# A nanobody against a Myroides DUF3168 protein

A tyrosine on a helix marked this site on the DUF3168 domain-containing protein from Myroides, offering both an aromatic face and a hydroxyl group. Around it lay hydrophobic helix residues, a loop bearing a proline and a glutamate, and a strand with backbone groups available for hydrogen bonding.

Target sequence: MREVSEMLYKYFTSSEVFKKEMEEKLFPIYASEAKEFPFAVYNIGEVPYLTKDARSFPITLSLCYQPESYLSAIDFADKMKELVEEMDNAEWMSSQTVFDDESQYMYVNINFNVIQ

Starting nanobody sequence: EVQLVESGGGVVQPGGSLRLSCAASGFSISDYFMYWYRQAAGIERELIASIITETRISYVDSVKGRFTISRDNSENTMYLQMNSLRAEDTGLYYCTAVAKSLDWNSKDKNIYWGQGTLVTVSS

The predicted pose of the binder on its target:
């Protein structure tokens, strides 16, 4: 799990597309400090109950925006889908946009699997 | 049929005022984020004002204090009151409505754009 976290960080923060939009603002989901928008968080899901070949890690990459920047968020999410599809041993699954009434921010969740 | 139709554009002198309307049909604007964008010739489309909730309204700095966004849910229409107009406000003004939650893998994508209404500020 730490190795997957380090690989994700290096992959995205070394991409010029990601750096232009997010700089190096990619954080694990439990980093709860106030961030300057836009920023990204990732969550590495629990590995399924192990069989000898079970090395699939479900990932949620959340692109966090103020809803006033809705079009920027959508444009960047399209670029991130391309970046995930270029990643070795990754499988894109889905994405969705969520507005959180409590925090008043929006995020785009990009869900994909990393196979190691 | 789902539509957004802008109106109220025209030619005005610097310092003048215009009121733009964005009339929606086929959906209720109260369920959507609503935005005004503008596009000057040779420039990318720029966000100028938004209604996220009834208490969350924002403006780009260049129009703050001069423009007022509002909506009337009973008439299903959004407005942009533009005062103290300047030459740099010239452009094509678009309204946009966006559903608060979208699933890109589903058929619930609801992003609507109007056709635009032209505002010309000239001396």
């Amino acid at each position: 799990m730490r190795e997957v976290s380090e690989m994700l960080y290096k992959y995205f923060t070394s991409s010029e597309v990601f750096k232009k939009e997010m700089e190096e603002k990619l954080f694990p989901i439990y980093a709860s400090e106030a961030k300057e928008f836009p920023f990204a968080v990732y969550n590495i899901g629990e590995v399924p109950y192990l069989t000898k070949d079970a090395r699939s890690f479900p990932i949620t990459l959340s692109l966090c925006y103020q809803p006033e920047s809705y079009l920027s968020a959508i444009d960047f999410a399209d670029k991130m889908k391309e970046l995930v599809e270029e990643m070795d041993n990754a499988e894109w699954m889905s994405s969705q946009t969520v507005f959180d009434d409590e925090s008043q921010y929006m995020y785009v969740n990009i869900n994909f699997n990393v196979i190691q | 049929e789902v539509q957004l139709v802008e109106s109220g554009g025209g030619v005005v002198q610097p310092g003048g005022s215009l009121r733009l309307s964005c009339a929606a049909s086929g959906f209720s604007i109260s369920d959507y984020f609503m935005y005004w964008y503008r596009q000057a010739a040779g420039i990318e489309r720029e966000l100028i004002a938004s209604i996220i909730t009834e208490t969350r309204i924002s403006y780009v700095d260049s129009v703050k204090g001069r423009f007022t966004i509002s909506r009337d849910n009973s008439e299903n229409t959004m407005y942009l009151q533009m005062n103290s107009l300047r030459a740099e406000d010239t452009g094509l003004y678009y309204c946009t409505a966006v559903a608060k939650s979208l699933d890109w893998n589903s058929k619930d994508k609801n992003i609507y754009w109007g056709q635009g209404t032209l505002v010309t500020v000239s001396s």

Every complex described here was modeled, and every binding outcome was a prediction rather than a measurement. Each design was made from, and compared with, the best one so far, called the working design. Residues are numbered sequentially along each chain, not by an antibody scheme, and all changes were in the binder.

## 1. Leu102Ala

Leu102, in the binder's CDR3 loop, shared a backbone-to-backbone hydrogen bond with target Thr97. With alanine there, predicted binding was about the same, and leucine stayed. Ala102 kept that bond and added another from its backbone to the same threonine, suggesting that this position worked mainly through its main chain.

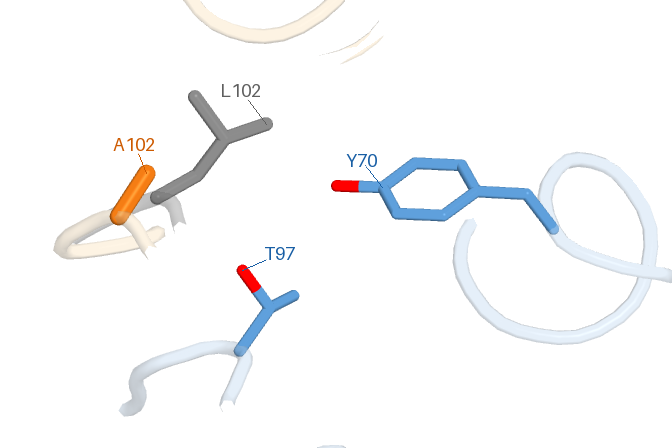
Leu102Ala, with the old side chain in gray, the new one in orange, and target Tyr70 and Thr97 in blue. Throughout, dashed lines are the polar contacts of just the one model drawn; the text counts only contacts that most of the models share.

## 2. Ile52Met

Ile52 of CDR2 rested against target Pro67, Glu68 and Phe99. The methionine design was predicted to bind more weakly and was set aside. It gave no reliable pose, but a long, flexible side chain may have fitted this patch less well than compact, branched isoleucine.

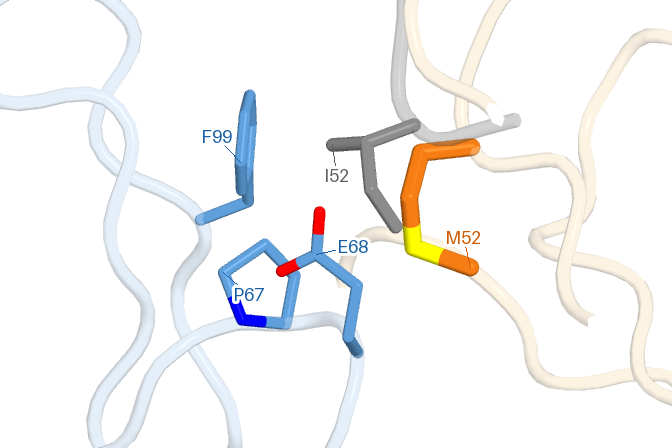
Ile52Met beside target Pro67, Glu68 and Phe99.

## 3. Tyr35Ala + Arg56Gln

Tyr35 of CDR1 hydrogen-bonded to the backbone of target Pro67 and lay against Glu68. Arg56 of CDR2 touched the same proline, formed a salt bridge with that glutamate and hydrogen-bonded to the backbone of target Gln104. Replacing both weakened predicted binding, so neither change was kept. The new contacts were uncertain, and losing either the ring or the charge could have been responsible.

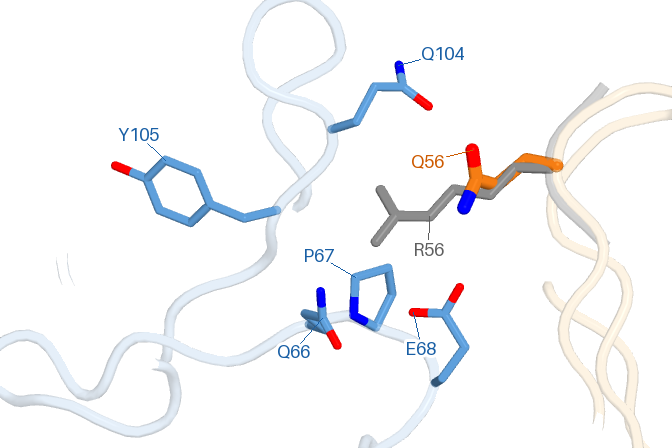
Arg56Gln, laid onto the working design's pose, near target Pro67, Glu68 and Gln104.

## 4. Arg56Asn + Asn105Val

The salt-bridging arginine was changed along with Asn105 of CDR3, which touched target Ser94 and hydrogen-bonded to the backbone of Met93. This design was predicted to bind more weakly and was dropped. Its placement was unresolved, though either change could have cost a polar contact: asparagine lacks a charge, and valine's side chain cannot form hydrogen bonds.

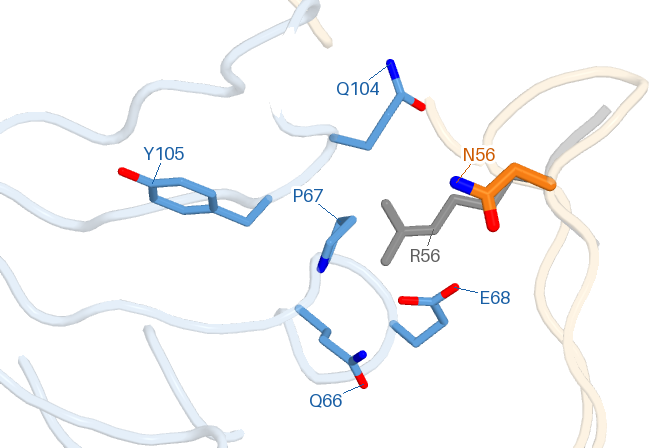
Arg56Asn, overlaid on the working design's pose, with target Pro67, Glu68 and Gln104.

## 5. Arg56Ser + Ile111Asp

Binder Arg56 paired with target Glu68, while Ile111 of CDR3 leaned on target Tyr70. With serine and aspartate in their places, the nanobody was predicted to bind more weakly, and the working design stood. No dependable pose emerged. A lost salt bridge and a carboxylate beside an aromatic ring were both plausible costs.

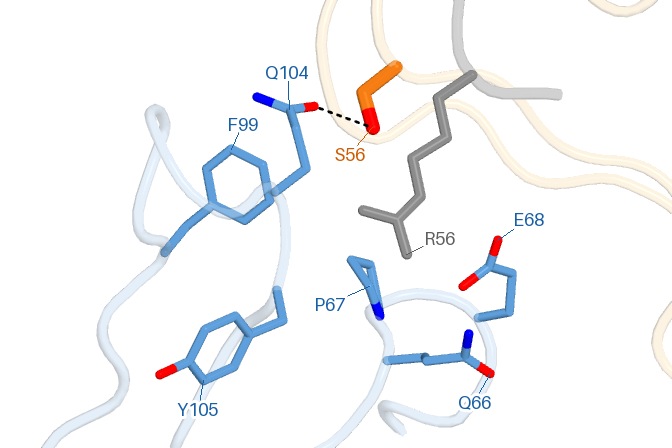
Arg56Ser among target Pro67, Glu68, Phe99 and Gln104.

## 6. Arg56Tyr + Ser101Leu

Tyrosine replaced the arginine facing target Glu68, and leucine replaced Ser101 of CDR3, which only grazed target Thr97, Val98 and Phe99. Weaker binding was predicted, and the pair was discarded. The complex was too uncertain to read, and the two effects could not be separated, although every design lacking Arg56 had so far fared worse.

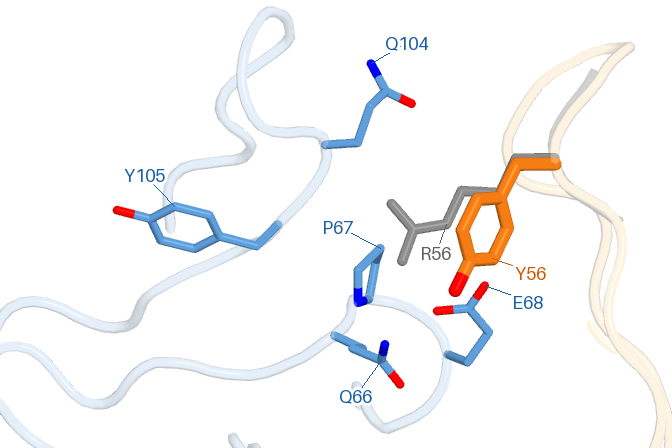
Arg56Tyr, placed on the working design's pose, beside target Pro67, Glu68 and Gln104.

## 7. Asn105Asp

Binder Asn105 met the target strand at Met93 and Ser94. Aspartate left predicted binding essentially unchanged and was not adopted. It formed a hydrogen bond to target Ser95, while binder Trp104 lost its backbone bond to that residue. One set of polar contacts seemed to have been traded for another of similar worth.

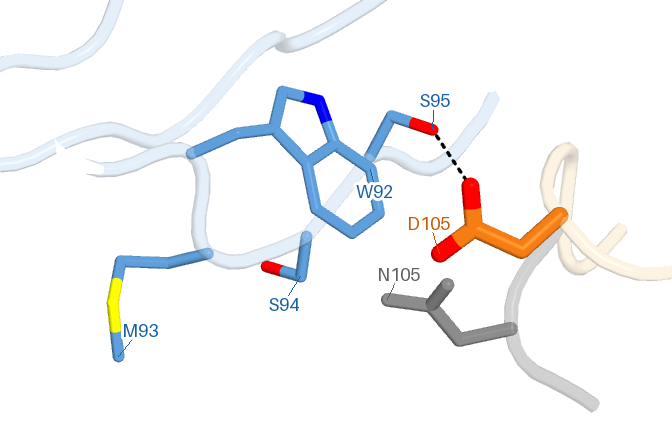
Asn105Asp alongside target Trp92, Met93, Ser94 and Ser95.

## 8. Ser50Gly + Ile52Val

In CDR2, Ser50 brushed target Glu68, and Ile52 covered target Pro67, Glu68 and Phe99. Shortening both gave a design predicted to bind more weakly, which went no further. Its contacts could not be assigned, but the smaller residues may have left the target loop less well covered.

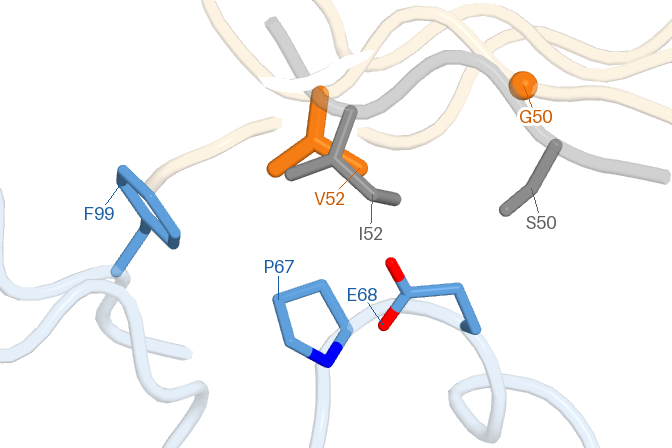
Ser50Gly + Ile52Val facing target Pro67, Glu68 and Phe99.

## 9. Trp104Tyr

Trp104 of CDR3 lay against target Ile74, Gln96 and Thr97, its backbone bonded to that of Ser95. The tyrosine design was predicted to bind about as tightly, and tryptophan remained. Of those target contacts, tyrosine retained Ile74 and Thr97. A smaller aromatic ring apparently sufficed here, though the contacts did not explain why the losses cost so little.

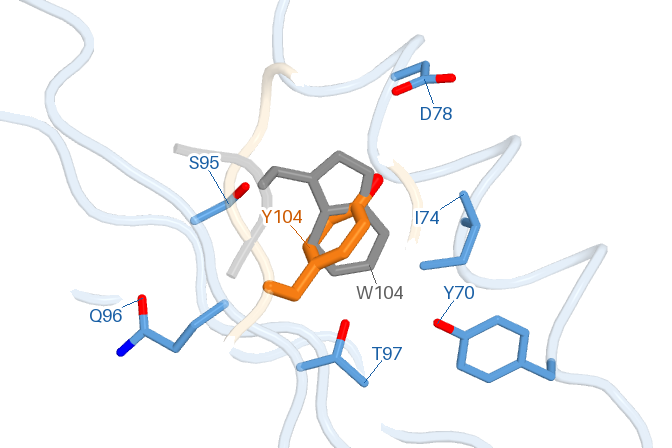
Trp104Tyr with target Ile74, Ser95, Gln96 and Thr97.

## 10. Ile52Thr + Trp104Tyr

The same change beside target Ile74 was combined with threonine in place of binder Ile52, the neighbor of target Pro67, Glu68 and Phe99. Predicted binding weakened, and the combination was rejected. There was no trustworthy pose, but because Trp104Tyr alone had been neutral, suspicion fell on threonine, which keeps isoleucine's branching while offering less hydrophobic surface.

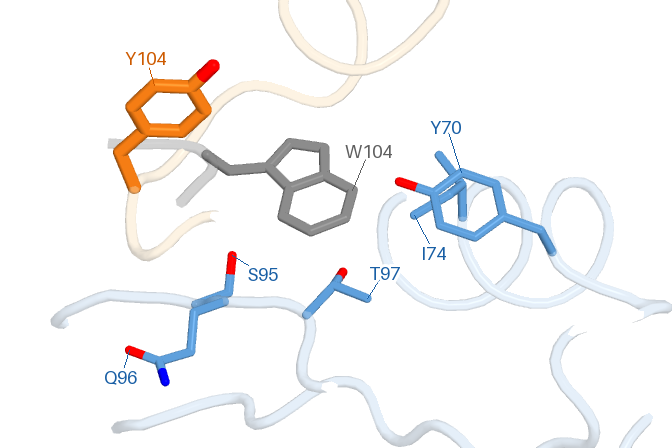
Trp104Tyr, laid onto the working design's pose, near target Ile74, Gln96 and Thr97.

## 11. Ser58Thr

Ser58 of CDR2 scarcely reached target Glu68. Threonine made no appreciable difference to predicted binding, so serine stayed. The larger side chain did settle against the glutamate, but this extra contact appeared to add little.

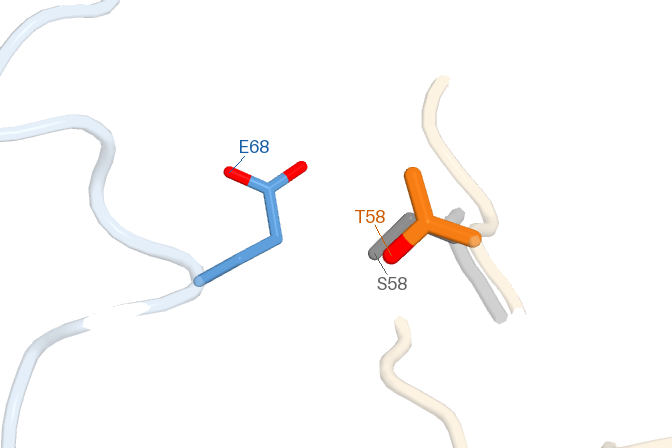
Ser58Thr next to target Glu68.

## 12. Ser101Tyr

Binder Ser101 made only glancing contact with target Thr97, Val98 and Phe99. With tyrosine there, the nanobody was predicted to bind more tightly and became the working design. The new side chain lay against target Gln96 and Val98, probably covering strand surface that serine was too small to bury.

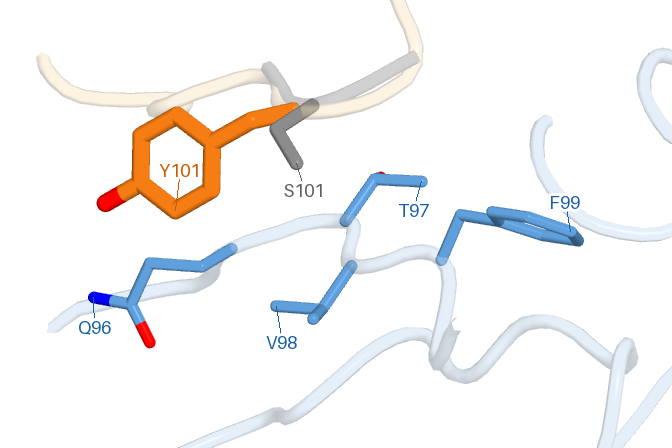
Ser101Tyr beside target Gln96, Thr97, Val98 and Phe99.

## 13. Arg56Asp + Tyr101Ala

Aspartate replaced the arginine paired with target Glu68, and alanine replaced the tyrosine lying on target Gln96 and Val98. The result was predicted to bind far more weakly and was abandoned. Although no pose was secure, repulsion from the glutamate and lost packing on the strand could both have contributed.

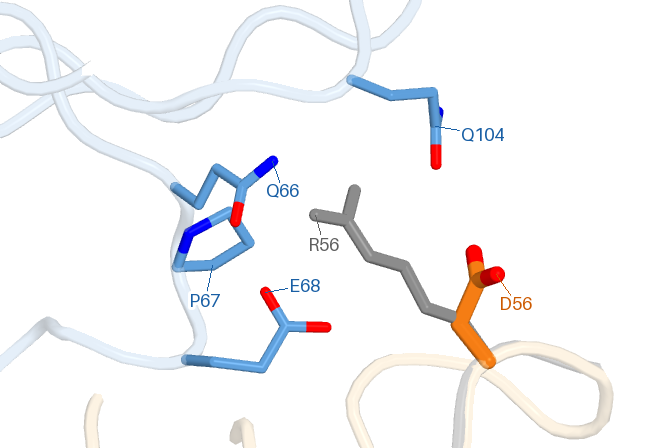
Arg56Asp, overlaid on the working design's pose, with target Pro67, Glu68 and Gln104.

## 14. Ala99Trp

Ala99 of CDR3 lightly touched target Tyr70. Much weaker binding was predicted for tryptophan, which was not kept. The binder could not be placed with confidence; the rigid, bulky indole may have disturbed the shape of CDR3.

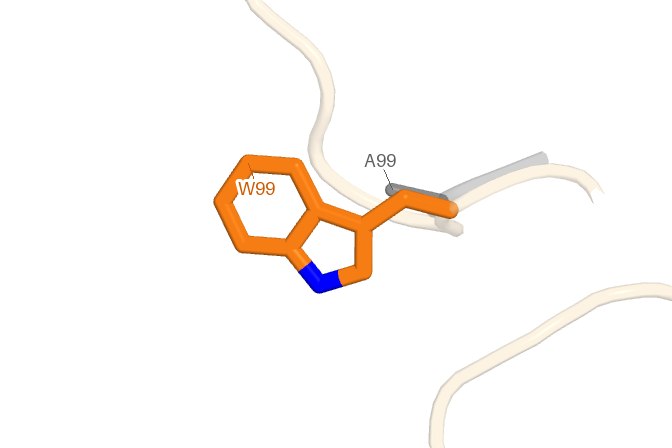
Ala99Trp, with no target residue close enough to be drawn.

## 15. Tyr101Arg + Trp104Phe

Binder Tyr101 covered target Gln96 and Val98. In the working design, binder Trp104 now touched target Ile74, Ala77, Asp78, Ser95, Gln96 and Val108, with hydrogen bonds to Ser95 and Thr97. The double change was predicted to bind more weakly and was set aside. Its contacts were uncertain, but arginine may have suited the strand less well, or phenylalanine may have underfilled the space between helix and strand.

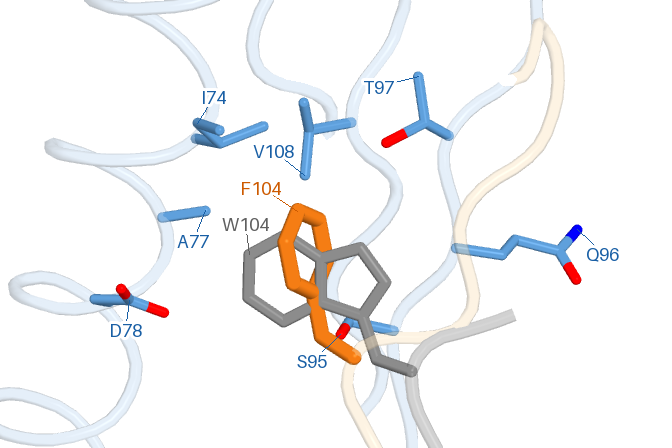
Trp104Phe among target Ile74, Ala77, Asp78, Ser95, Gln96, Thr97 and Val108.

## 16. Ala99Lys + Leu102Ala

Binder Ala99 skimmed target Tyr70, and binder Leu102 was bonded through its backbone to target Thr97. This design was predicted to bind more tightly, and both changes were carried forward. Lys99 made a backbone hydrogen bond to target Tyr70 and Ala102 preserved the strand bond, although binder Trp104 lost contact with target Ala77 and Val108.

Leu102Ala had been neutral in the starting design, making lysine the likelier contributor, but it was not tested alone. Unlike tryptophan, its flexible side chain may have let the backbone settle toward the target tyrosine.

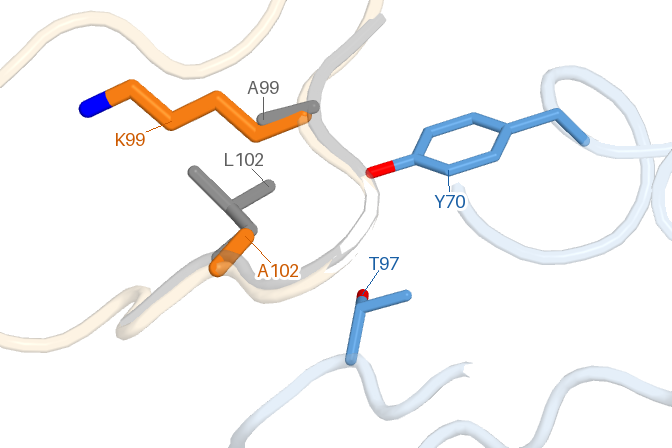
Ala99Lys + Leu102Ala near target Tyr70 and Thr97.

## 17. Val98Gly

The binder's Val98, at the base of CDR3, pressed against target Tyr70. The glycine design was predicted to bind far more tightly and took over as the working design. Glycine itself hardly touched the tyrosine, but binder Tyr35 now reached it, while binder Lys100 met target Phe99 and binder Trp104 regained target Ala77.

In exchange, binder Ile52 left target Phe99, binder Trp104 left target Ile74, and binder Asn105 lost a hydrogen bond to the backbone of target Ser95. Removing the valine probably gave the target tyrosine room, or gave CDR3 the freedom to seat differently.

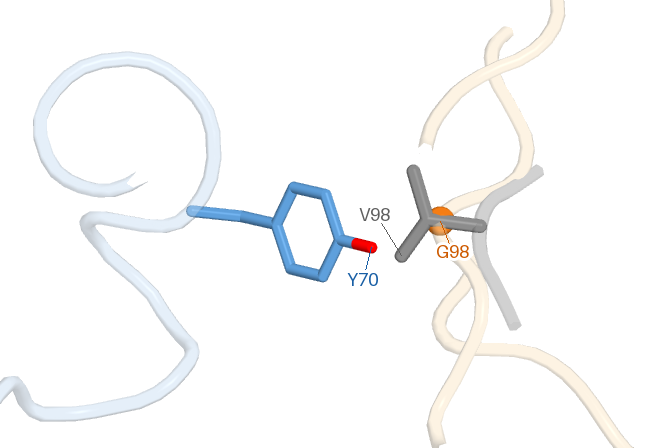
Val98Gly beside target Tyr70.

## 18. Tyr35Lys

Binder Tyr35 now touched target Glu68 and Tyr70 while hydrogen-bonding to the backbone of Pro67. With lysine, the nanobody was predicted to bind far more weakly, so tyrosine was retained. No reliable pose was available, but a positive charge near the glutamate apparently could not replace the ring and its hydroxyl.

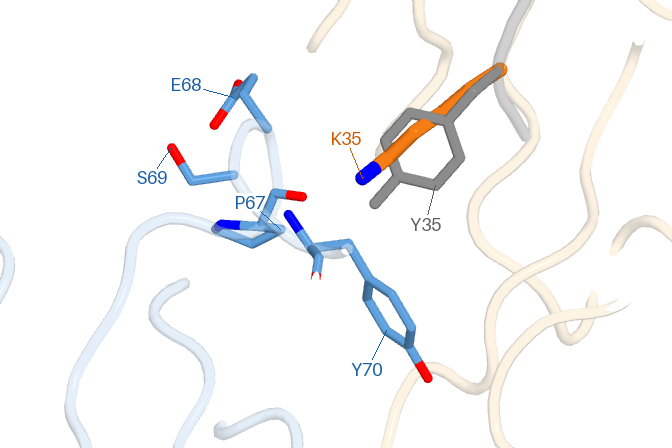
Tyr35Lys, placed on the working design's pose, with target Pro67, Glu68, Ser69 and Tyr70.

## 19. Lys107Gly + Asn110Gly

In CDR3, Lys107 lay along target Ile74, Asp75 and Asp78, forming a salt bridge with Asp75. Binder Asn110 touched target Tyr70 and Ile74, hydrogen-bonding to Thr97 and, through its own backbone, to Tyr70. The double glycine design was predicted to bind more tightly and became the working design.

Gly107 had no steady target contact, and Gly110 kept only the backbone bond. However, binder Trp104 gained contacts with target Ile74 and Asp78, and binder Asn105 recovered its bond to target Ser95. Together, the glycines may have let the loop seat these neighbors better, outweighing the lost salt bridge.

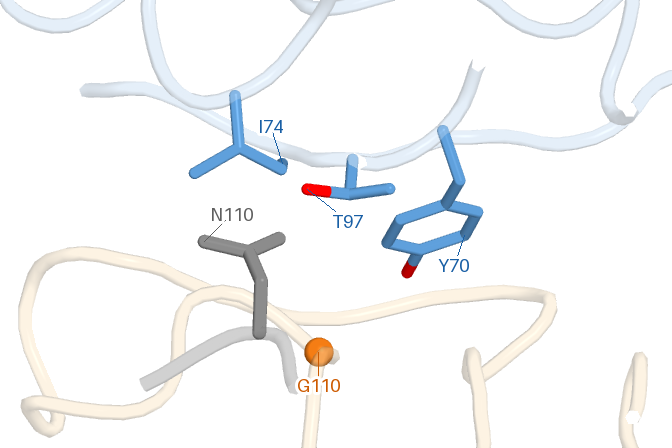
Asn110Gly near target Tyr70, Ile74 and Thr97.

## The final design and the target's preferences

Design 19 was the best overall and was predicted to bind far more tightly than the start. It carried Val98Gly + Ala99Lys + Ser101Tyr + Leu102Ala + Lys107Gly + Asn110Gly, all in CDR3.

Final sequence: EVQLVESGGGVVQPGGSLRLSCAASGFSISDYFMYWYRQAAGIERELIASIITETRISYVDSVKGRFTISRDNSENTMYLQMNSLRAEDTGLYYCTAGKKYADWNSGDKGIYWGQGTLVTVSS

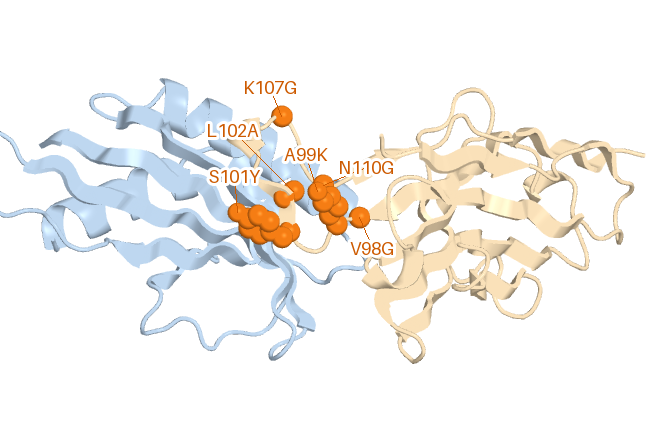
The whole final complex, with the target in pale blue, the binder in pale orange and the side chains that differ from the start as orange spheres.

At the target's Pro67 and Glu68, the predictions favored a hydrogen-bonding aromatic ring at binder position 35, a branched hydrophobic residue at 52 and a positive charge at 56, supplied by tyrosine, isoleucine and arginine. The arginine, however, was never changed alone.

Along the target strand, they favored tyrosine at binder position 101, with backbone pairing from 100, 102 and 104 and a polar side chain at 105. Binder Trp104 spanned strand and helix, although tyrosine had been tolerated there in the starting design. On the helix, binder Tyr37, Ile111 and Trp113 covered target Leu71, and binder Lys109 paired with target Asp78.

Around target Tyr70, the predictions favored room and backbone contact: glycine at binder position 98, lysine at 99 as tested with alanine at 102, and glycine at 110 together with glycine at 107. They disfavored tryptophan at 99, lysine at 35, longer or smaller replacements for Ile52, and every combination that gave up Arg56.